An antibody Fv against Aste57867_24379 from Aphanomyces stellatus

Target sequence, possibly a single domain of the protein: MEPMREYTVEDLLEAVKAGRVDNMQAIFDEGHADVNAEGKIMNDNGHEDSRTALAYACELGRNDAVTFLLSRDNIQVDFKCGKVR

Starting Fv: VH: EVQLQESGPSLVKPSQTLSLTCSVTGDVDDDDDWSWIRKFPGNKLEYMGYIESDGDTYYHPSLKSRISITRDTSKNQYYLQLNSVTTEDTATYYCASFSGDVWGAGTTVTVSS VL: DIVLTQSPATLSVTPGDSVSLSCRASQSVQLLLHWYQQKSHESPRLLIKYVKFSLSGIPSRFSGSGSGTDFTLSINSVETEDFGMYFCQQVYGLPFTFGGGTKLEIK

Computed backbone of the complex, before any changes:
């Protein structure tokens, strides 16, 4: 049995940034993704920062990504959120 | 942890410019975005616009020709300017975090001659 | 603009009653709908984000449900502090819009 490729939280954040919900679905289908994990992003000031996928999707106004993430069983919604397009 | 307070005149004459200040105190995050919302007599709420941490703004289309939202980052103050007011601009004005989880107390502005 | 229609306009109830408040959108807003409470002489208070996620400190008697165009705020066993106005807000499309409100008042 071939080992499954392990997706990182950064793979999920990249899918969010790209607005690719199909890639997000594949990550959850194939891996042991933690929907609430924080990963590294490059903020608007050019510095590394840390975000959950939901916080990042909200910041970028990715409505379909936000809705996908809100539908996950154990999603936590305590982060600053609300910038949508 | 974060507190918002609106300030400005309670009475403005028609055709004048309404200017309000939102002062933000407490544990302020540099990435926060801030909104202005108003409530008309009769309980109708209108989302007026917002300003982003990078200075970009959004304005409600019905207000676009008359509204300006600005900030002074050194003071953590956010400003609403509404030009050429009429009696229909009589409302309670609120500043709020973009997410809506923190609101100021509101300031009532009457436009009357 | 996305129109949110709240019904009923007024609910007159006795403390202890359970109620449901309706919000209907003119087009799908997916799950991007919030609920606010506003009591007399107070600013709006965000109760529930994204249909069903209560903010910290919100009593468990408040719950939300729905998706797309039809949304409900439920209050199980209304308490005296719950009387006031309730507004829904969509954050799906600009301009963000609010419903016209439901007044919850003592019978």
């Amino acid at each position: 049995m071939e080992p499954m490729r392990e997706y990182t939280v950064e793979d999920l954040l990249e899918a969010v940034k790209a607005g690719r919900v199909d890639n997000m679905q594949a990550i959850f289908d194939e891996g042991h993704a933690d929907v609430n994990a924080e990963g590294k992003i490059m903020n608007d000031n050019g510095h590394e920062d840390s975000r959950t996928a939901l916080a990042y999707a909200c910041e970028l106004g990715r409505n379909d990504a936000v809705t996908f993430l809100l539908s996950r069983d154990n999603i936590q919604v305590d982060f600053k959120c609300g910038k949508v397009r | 942890e974060v507190q918002l307070q609106e300030s400005g005149p309670s009475l403005v004459k028609p055709s004048q410019t309404l200017s309000l200040t939102c002062s933000v105190t407490g544990d302020v995050d540099d990435d926060d975005d801030w909104s202005w919302i108003r409530k008309f007599p009769g309980n109708k709420l209108e989302y007026m616009g917002y300003i982003e941490s990078d200075g970009d703004t959004y304005y409600h289309p019905s207000l676009k020709s008359r509204i300006s939202i600005t900030r002074d980052t050194s003071k953590n103050q956010y400003y609403l300017q509404l030009n050429s007011v009429t009696t229909e601009d009589t409302a309670t004005y609120y500043c709020a975090s973009f997410s809506g989880d923190v609101w100021g107390a509101g300031t009532t502005v009457t436009v009357s001659s | 603009d996305i129109v949110l229609t709240q019904s009923p306009a007024t609910l007159s109830v006795t403390p202890g009653d359970s109620v449901s408040l309706s919000c209907r959108a003119s087009q799908s807003v997916q799950l991007l709908l919030h609920w606010y409470q506003q009591k007399s002489h107070e600013s709006p208070r965000l109760l529930i984000k994204y249909v069903k996620f209560s903010l910290s400190g919100i009593p468990s008697r408040f719950s939300g449900s729905g998706s797309g165009t039809d949304f409900t705020l439920s209050i199980n066993s209304v308490e005296t502090e719950d009387f006031g106005m309730y507004f829904c807000q969509q954050v799906y499309g600009l301009p963000f819009t609010f419903g016209g409100g439901t007044k919850l008042e003592i019978k």

The site comprised a helical face around Asn63, Thr67 and Leu70, strands bearing Asp49 and Arg51, and loops including the stretch from Ile75 to Arg85. Binder residues are marked HC (heavy chain) or LC (light chain) and numbered sequentially along each chain; unmarked residues are the target's. All structures and outcomes here were predicted by computation and remain unverified by measurement.

1. The first variant changed HC serine 99 to aspartate, LC glutamine 30 to aspartate and LC glycine 93 to serine. HC Ser99 had grazed Cys81, LC Gln30 had hydrogen-bonded to Asp64 and Thr67, and LC Gly93 had no steady partner. With these replacements, the target was predicted to be held more weakly. HC Asp99 met Lys80, but LC Asp30 lost the bond to Asp64, plausibly through repulsion between carboxylates.

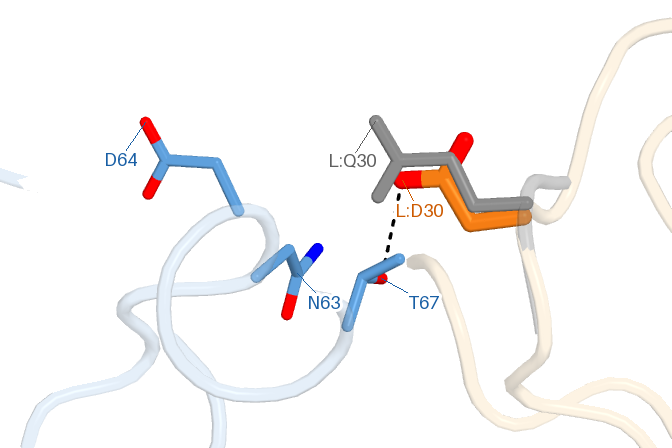
LC glutamine 30 to aspartate beside Asn63, Asp64 and Thr67, with the old side chain gray, the new one orange and target residues blue. Dashes in these pictures mark polar contacts in a single prediction; the discussion ignores those that don't recur across predictions.

2. HC aspartate 31 to glutamine, LC tyrosine 50 to arginine and LC tyrosine 92 to phenylalanine came together. The old residues had contacted, respectively, Arg51 through a salt bridge; Leu70, Val77 and Cys81; and Asn63. Predicted binding was severely impaired. No reliable pose emerged, perhaps partly because arginine put a charge on a hydrophobic patch.

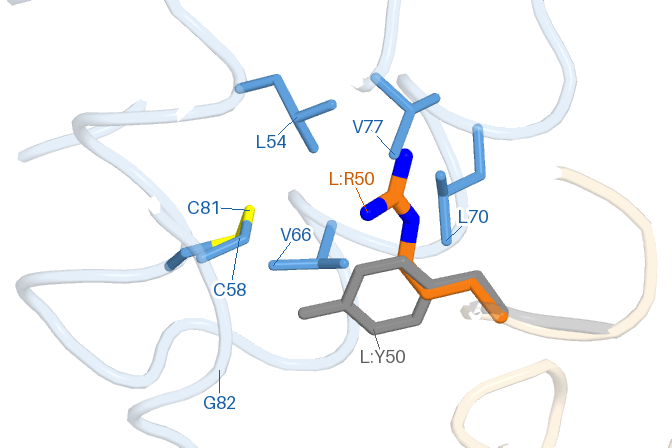
LC tyrosine 50 to arginine, overlaid on the earlier pose, near Leu70, Val77 and Cys81.

3. This variant changed HC phenylalanine 98 to methionine, HC serine 99 to arginine and LC tyrosine 50 to phenylalanine. HC Phe98 had rested on Gly82 and Lys83, HC Ser99 near Cys81, and LC Tyr50 on the hydrophobic patch. The computed result was a gain, and all three were carried forward. HC Met98 lacked a steady partner, HC Arg99 lay against Phe79, and LC Phe50 covered Cys58, Leu70 and Val77. Shedding the hydroxyl may have suited this nonpolar surface, though no replacement was isolated.

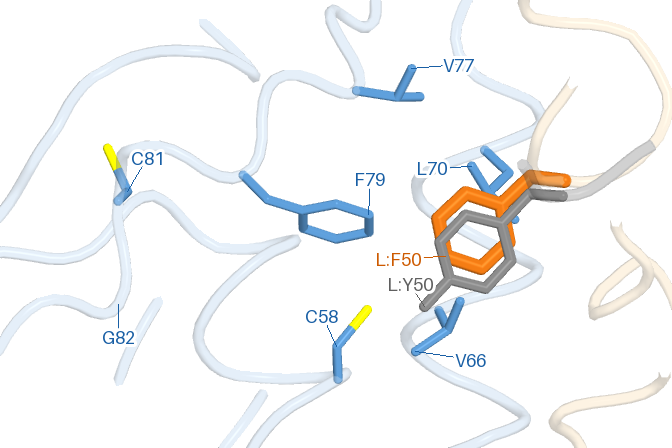
LC tyrosine 50 to phenylalanine among Cys58, Leu70 and Val77.

4. HC arginine 99 to isoleucine, LC leucine 32 to arginine and LC phenylalanine 50 to tyrosine altered the contacts with Phe79, Val66 and the Leu70 patch, respectively. A far weaker hold was predicted, with no dependable pose. Since the starting design had accommodated LC Tyr50, suspicion fell on the other two, including the charge introduced beside Val66.

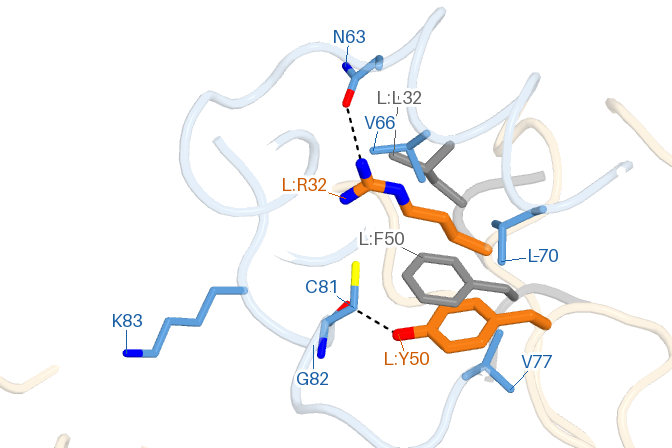
LC phenylalanine 50 to tyrosine and leucine 32 to arginine near Asn63, Val66 and Leu70.

5. LC leucine 31 to glutamate, phenylalanine 50 to histidine and phenylalanine 53 to valine changed three residues that all touched Leu70. Modelled binding was greatly impaired, and the complex could not be placed confidently. More polar or smaller side chains probably covered the patch poorly.

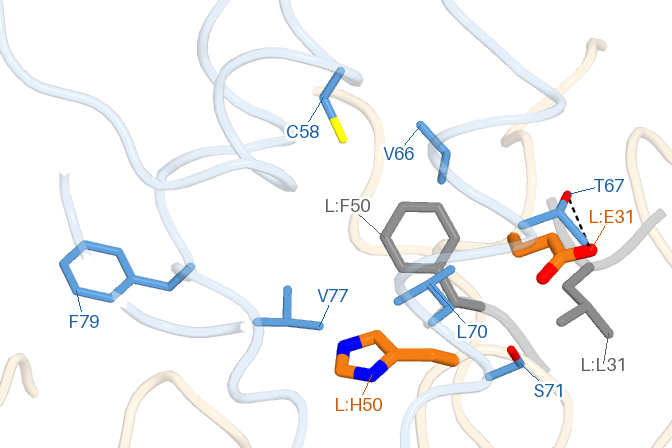
LC phenylalanine 50 to histidine and leucine 31 to glutamate around Thr67, Leu70 and Val77.

6. LC leucine 31 to valine accompanied LC phenylalanine 53 to leucine. The former had touched Thr67 and Leu70, the latter Leu70, Ile75 and Val77. The prediction was a large loss relative to the best design so far, without a trustworthy pose. Both stayed hydrophobic, suggesting that reach and shape also mattered.

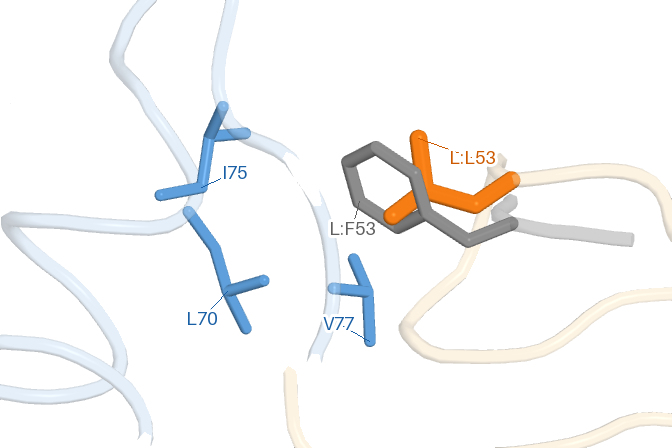
LC phenylalanine 53 to leucine beside Leu70, Ile75 and Val77.

7. HC arginine 99 to serine was paired with LC tyrosine 92 to aspartate, at the contacts with Phe79 and Asn63. The target was expected to be held about equally tightly, and neither was kept. HC Ser99 only brushed the loop, while HC Glu52 gained a salt bridge to Arg85. LC Asp92 retained the backbone hydrogen bond to Asn63 and bonded through its side chain too, so the ring appeared dispensable.

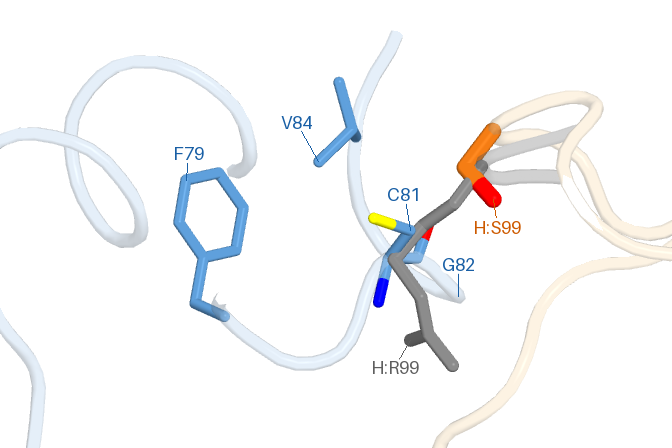
HC arginine 99 to serine near Phe79, Cys81, Gly82 and Val84.

8. This variant combined HC aspartate 29 to asparagine, HC arginine 99 to glutamine and LC phenylalanine 50 to proline. HC Asp29 had no steady contact; the others had met Phe79 and the Leu70 patch. Predicted binding was much impaired, and no pose was convincing. Proline may have both uncovered the patch and distorted its own loop.

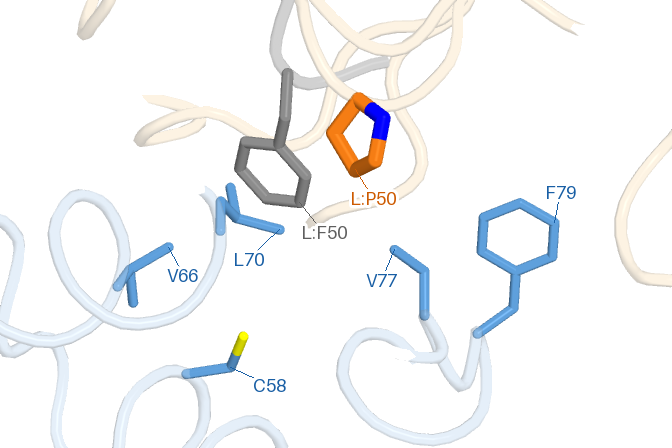
LC phenylalanine 50 to proline near Cys58, Leu70 and Val77.

9. HC arginine 99 to isoleucine, LC leucine 31 to tyrosine and LC tyrosine 92 to threonine altered residues lying against Phe79, the Thr67–Leu70 surface and Asn63. The computed result was a heavy loss, with the pose unresolved. Tyrosine might have crowded the helix, although HC Ile99, shared with variant 4, was also suspect.

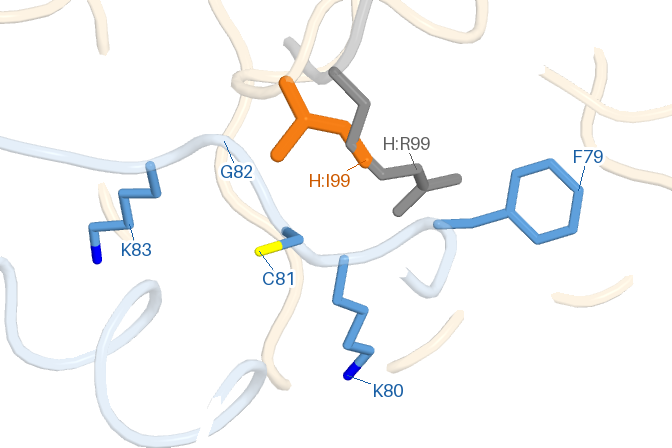
HC arginine 99 to isoleucine beside the loop from Phe79 to Lys83.

10. HC aspartate 29 to tryptophan, at a position without steady contacts, joined LC glutamine 30 to threonine and LC tyrosine 92 to glutamine, which faced Asp64, Thr67 and Asn63. The hold was predicted to be far weaker. No credible pose showed why, but threonine was perhaps too short to span Asp64 and Thr67.

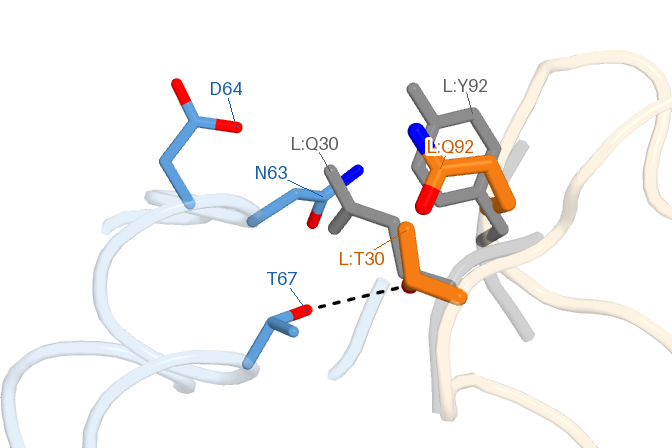
LC glutamine 30 to threonine and tyrosine 92 to glutamine near Asn63, Asp64 and Thr67.

11. HC arginine 99 to glycine came with LC phenylalanine 53 to histidine. The arginine had lain on Phe79, the phenylalanine on Leu70, Ile75 and Val77. Predicted binding was improved, and both were carried forward. HC Gly99 formed a main-chain hydrogen bond with Val84, HC Met98 settled against Lys83 and Arg85, and LC His53 kept only Val77. Glycine plausibly let the backbones approach, though its contribution was not isolated.

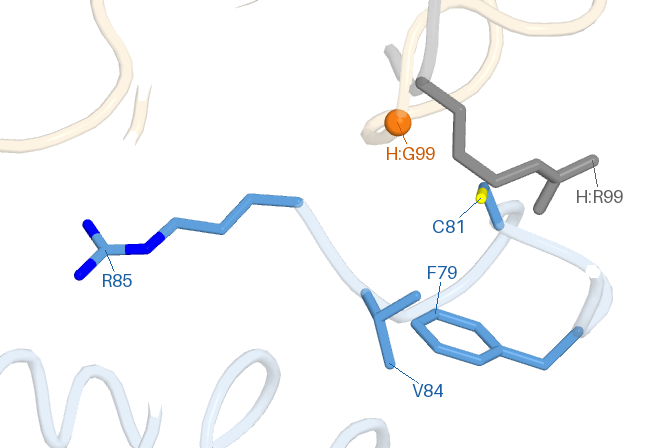
HC arginine 99 to glycine near Phe79, Val84 and Arg85.

12. HC aspartate 32 to asparagine and HC glycine 99 to tyrosine changed the partners of Gly82 and Val84. The computed result was a loss relative to the best design so far. Both new residues merely skimmed the target, and the Val84 hydrogen bond disappeared, as did HC Met98's contact with Lys83. The ring probably pushed the loops apart.

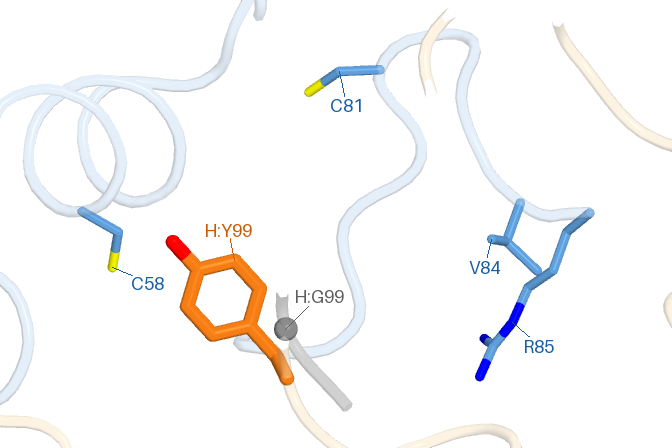
HC glycine 99 to tyrosine near Cys58, Cys81 and Val84.

13. HC serine 97 to glutamate was combined with LC histidine 53 to methionine. The serine had grazed Cys81 and Gly82, and the histidine had touched Val77. A much weaker hold was predicted. HC Glu97 reached Lys80, LC Met53 added Ile75, and salt bridges formed elsewhere, but HC Asp33 lost its main-chain bond to Gly82. The new contacts apparently could not offset disturbed loop pairing.

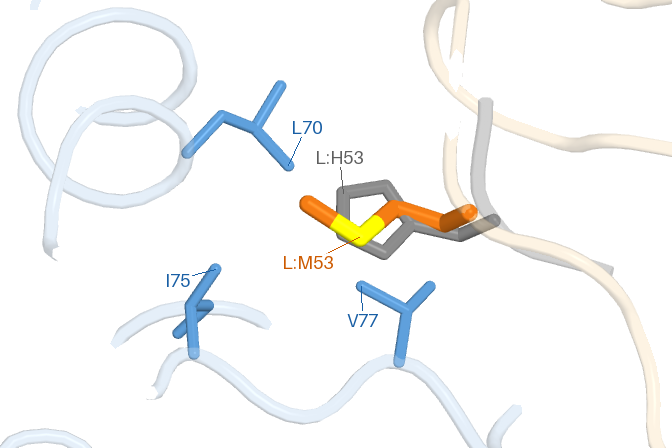
LC histidine 53 to methionine beside Leu70, Ile75 and Val77.

14. This variant changed HC methionine 98 to glutamate, LC glutamine 30 to asparagine and LC leucine 31 to phenylalanine. The methionine had lain along Lys83 to Arg85, the others against the Thr67 helix. Modelled binding was severely impaired, leaving no reliable pose. Despite its basic neighbours, glutamate may have been a poor substitute for nonpolar packing.

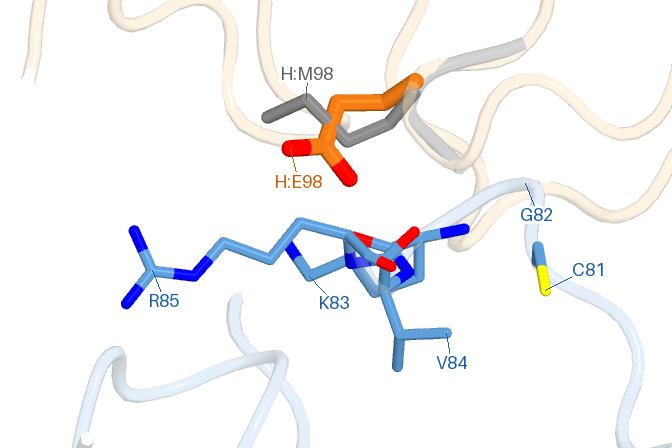
HC methionine 98 to glutamate, overlaid on the earlier pose, near Lys83, Val84 and Arg85.

15. LC lysine 49 to tyrosine altered a framework residue just reaching Val77 and Phe79, and LC histidine 53 to leucine another partner of Val77. The prediction was a large loss, with no settled pose. LC Leu53 had also appeared in variant 6, hinting that a flat ring fitted better, though neither variant separated its effect.

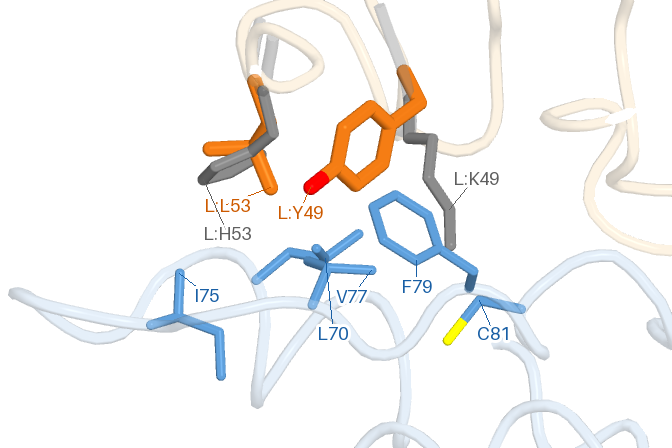
LC histidine 53 to leucine and lysine 49 to tyrosine near Ile75, Val77 and Phe79.

16. HC serine 97 to asparagine, beside Cys81 and Gly82, accompanied LC phenylalanine 50 to tryptophan, on Cys58, Leu70 and Val77. The target was expected to be held more weakly. HC Asn97 made no steady contact, whereas LC Trp50 additionally reached Leu54, Phe79 and Val84. The contacts did not explain the loss.

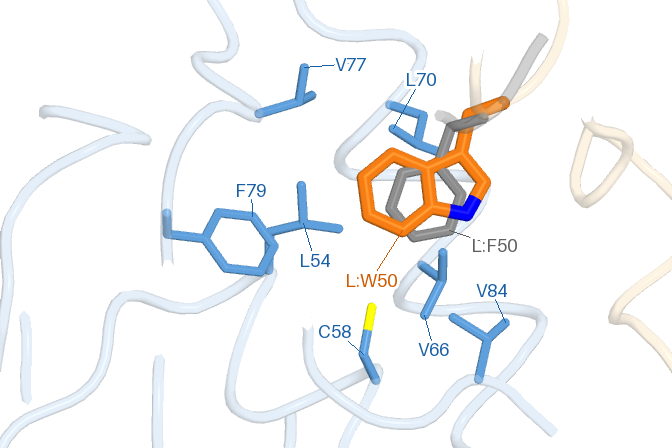
LC phenylalanine 50 to tryptophan among Leu54, Cys58, Leu70, Val77, Phe79 and Val84.

17. HC aspartate 31 to phenylalanine, HC glycine 99 to serine and LC phenylalanine 50 to tyrosine altered the partners of Arg51, Val84 and the hydrophobic patch. Predicted binding was impaired. HC Phe31 and LC Tyr50 hydrogen-bonded to the backbone at Lys80 and Arg85, respectively. However, the Arg51 salt bridge and the main-chain bonds to Gly82 and Val84 were lost, which probably cost more.

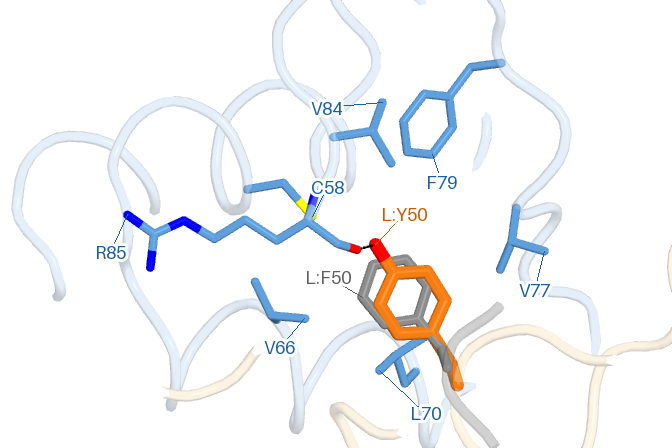
LC phenylalanine 50 to tyrosine near Leu70, Val77 and Arg85.

18. HC aspartate 31 to threonine and aspartate 33 to leucine came with LC leucine 31 to glutamine. The aspartates had formed salt bridges with Arg51 and Lys83, and the leucine had rested on Thr67 and Leu70. The computed result was a large loss. HC Thr31 hydrogen-bonded to Asp49 and Arg51, and HC Leu33 kept the Gly82 backbone bond, but LC Gln31 scarcely reached the helix. Lost charge pairing and looser packing were likely causes.

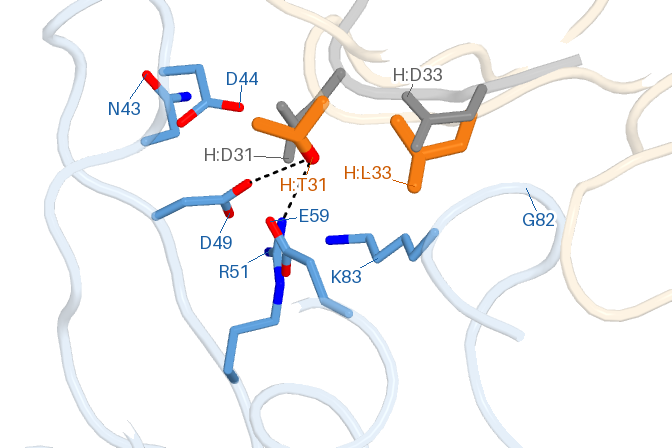
HC aspartate 31 to threonine and aspartate 33 to leucine near Asp49, Arg51, Gly82 and Lys83.

The best design overall was variant 11, carrying HC Met98, HC Gly99, LC Phe50 and LC His53. It was predicted to bind far better than the start, with moderate confidence in its interface.

Final sequence: VH: EVQLQESGPSLVKPSQTLSLTCSVTGDVDDDDDWSWIRKFPGNKLEYMGYIESDGDTYYHPSLKSRISITRDTSKNQYYLQLNSVTTEDTATYYCASMGGDVWGAGTTVTVSS VL: DIVLTQSPATLSVTPGDSVSLSCRASQSVQLLLHWYQQKSHESPRLLIKFVKHSLSGIPSRFSGSGSGTDFTLSINSVETEDFGMYFCQQVYGLPFTFGGGTKLEIK

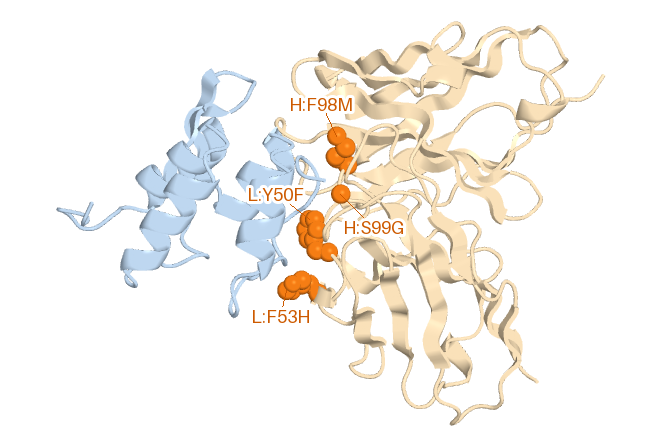
The final complex, with the target pale blue, the binder pale orange and side chains differing from the start as orange spheres.

The predictions favored nonpolar cover for Cys58, Val66, Leu70 and Val77, supplied by leucines at LC 31 and 32 and phenylalanine at LC 50, with a flat ring at LC 53. Along the target's loop, they favored main-chain pairing with Gly82 and Val84, using glycine at HC 99 beside a flexible nonpolar residue at HC 98. Aspartates at HC 31 and 33 complemented Arg51 and Lys83, and glutamine at LC 30 spanned Asp64 and Thr67. Features to avoid, inferred from replacements made in combination, were charge on the hydrophobic patch, a shortened side chain at LC 30, and bulk or charge that disturbed the backbone pairing, even when it added contacts.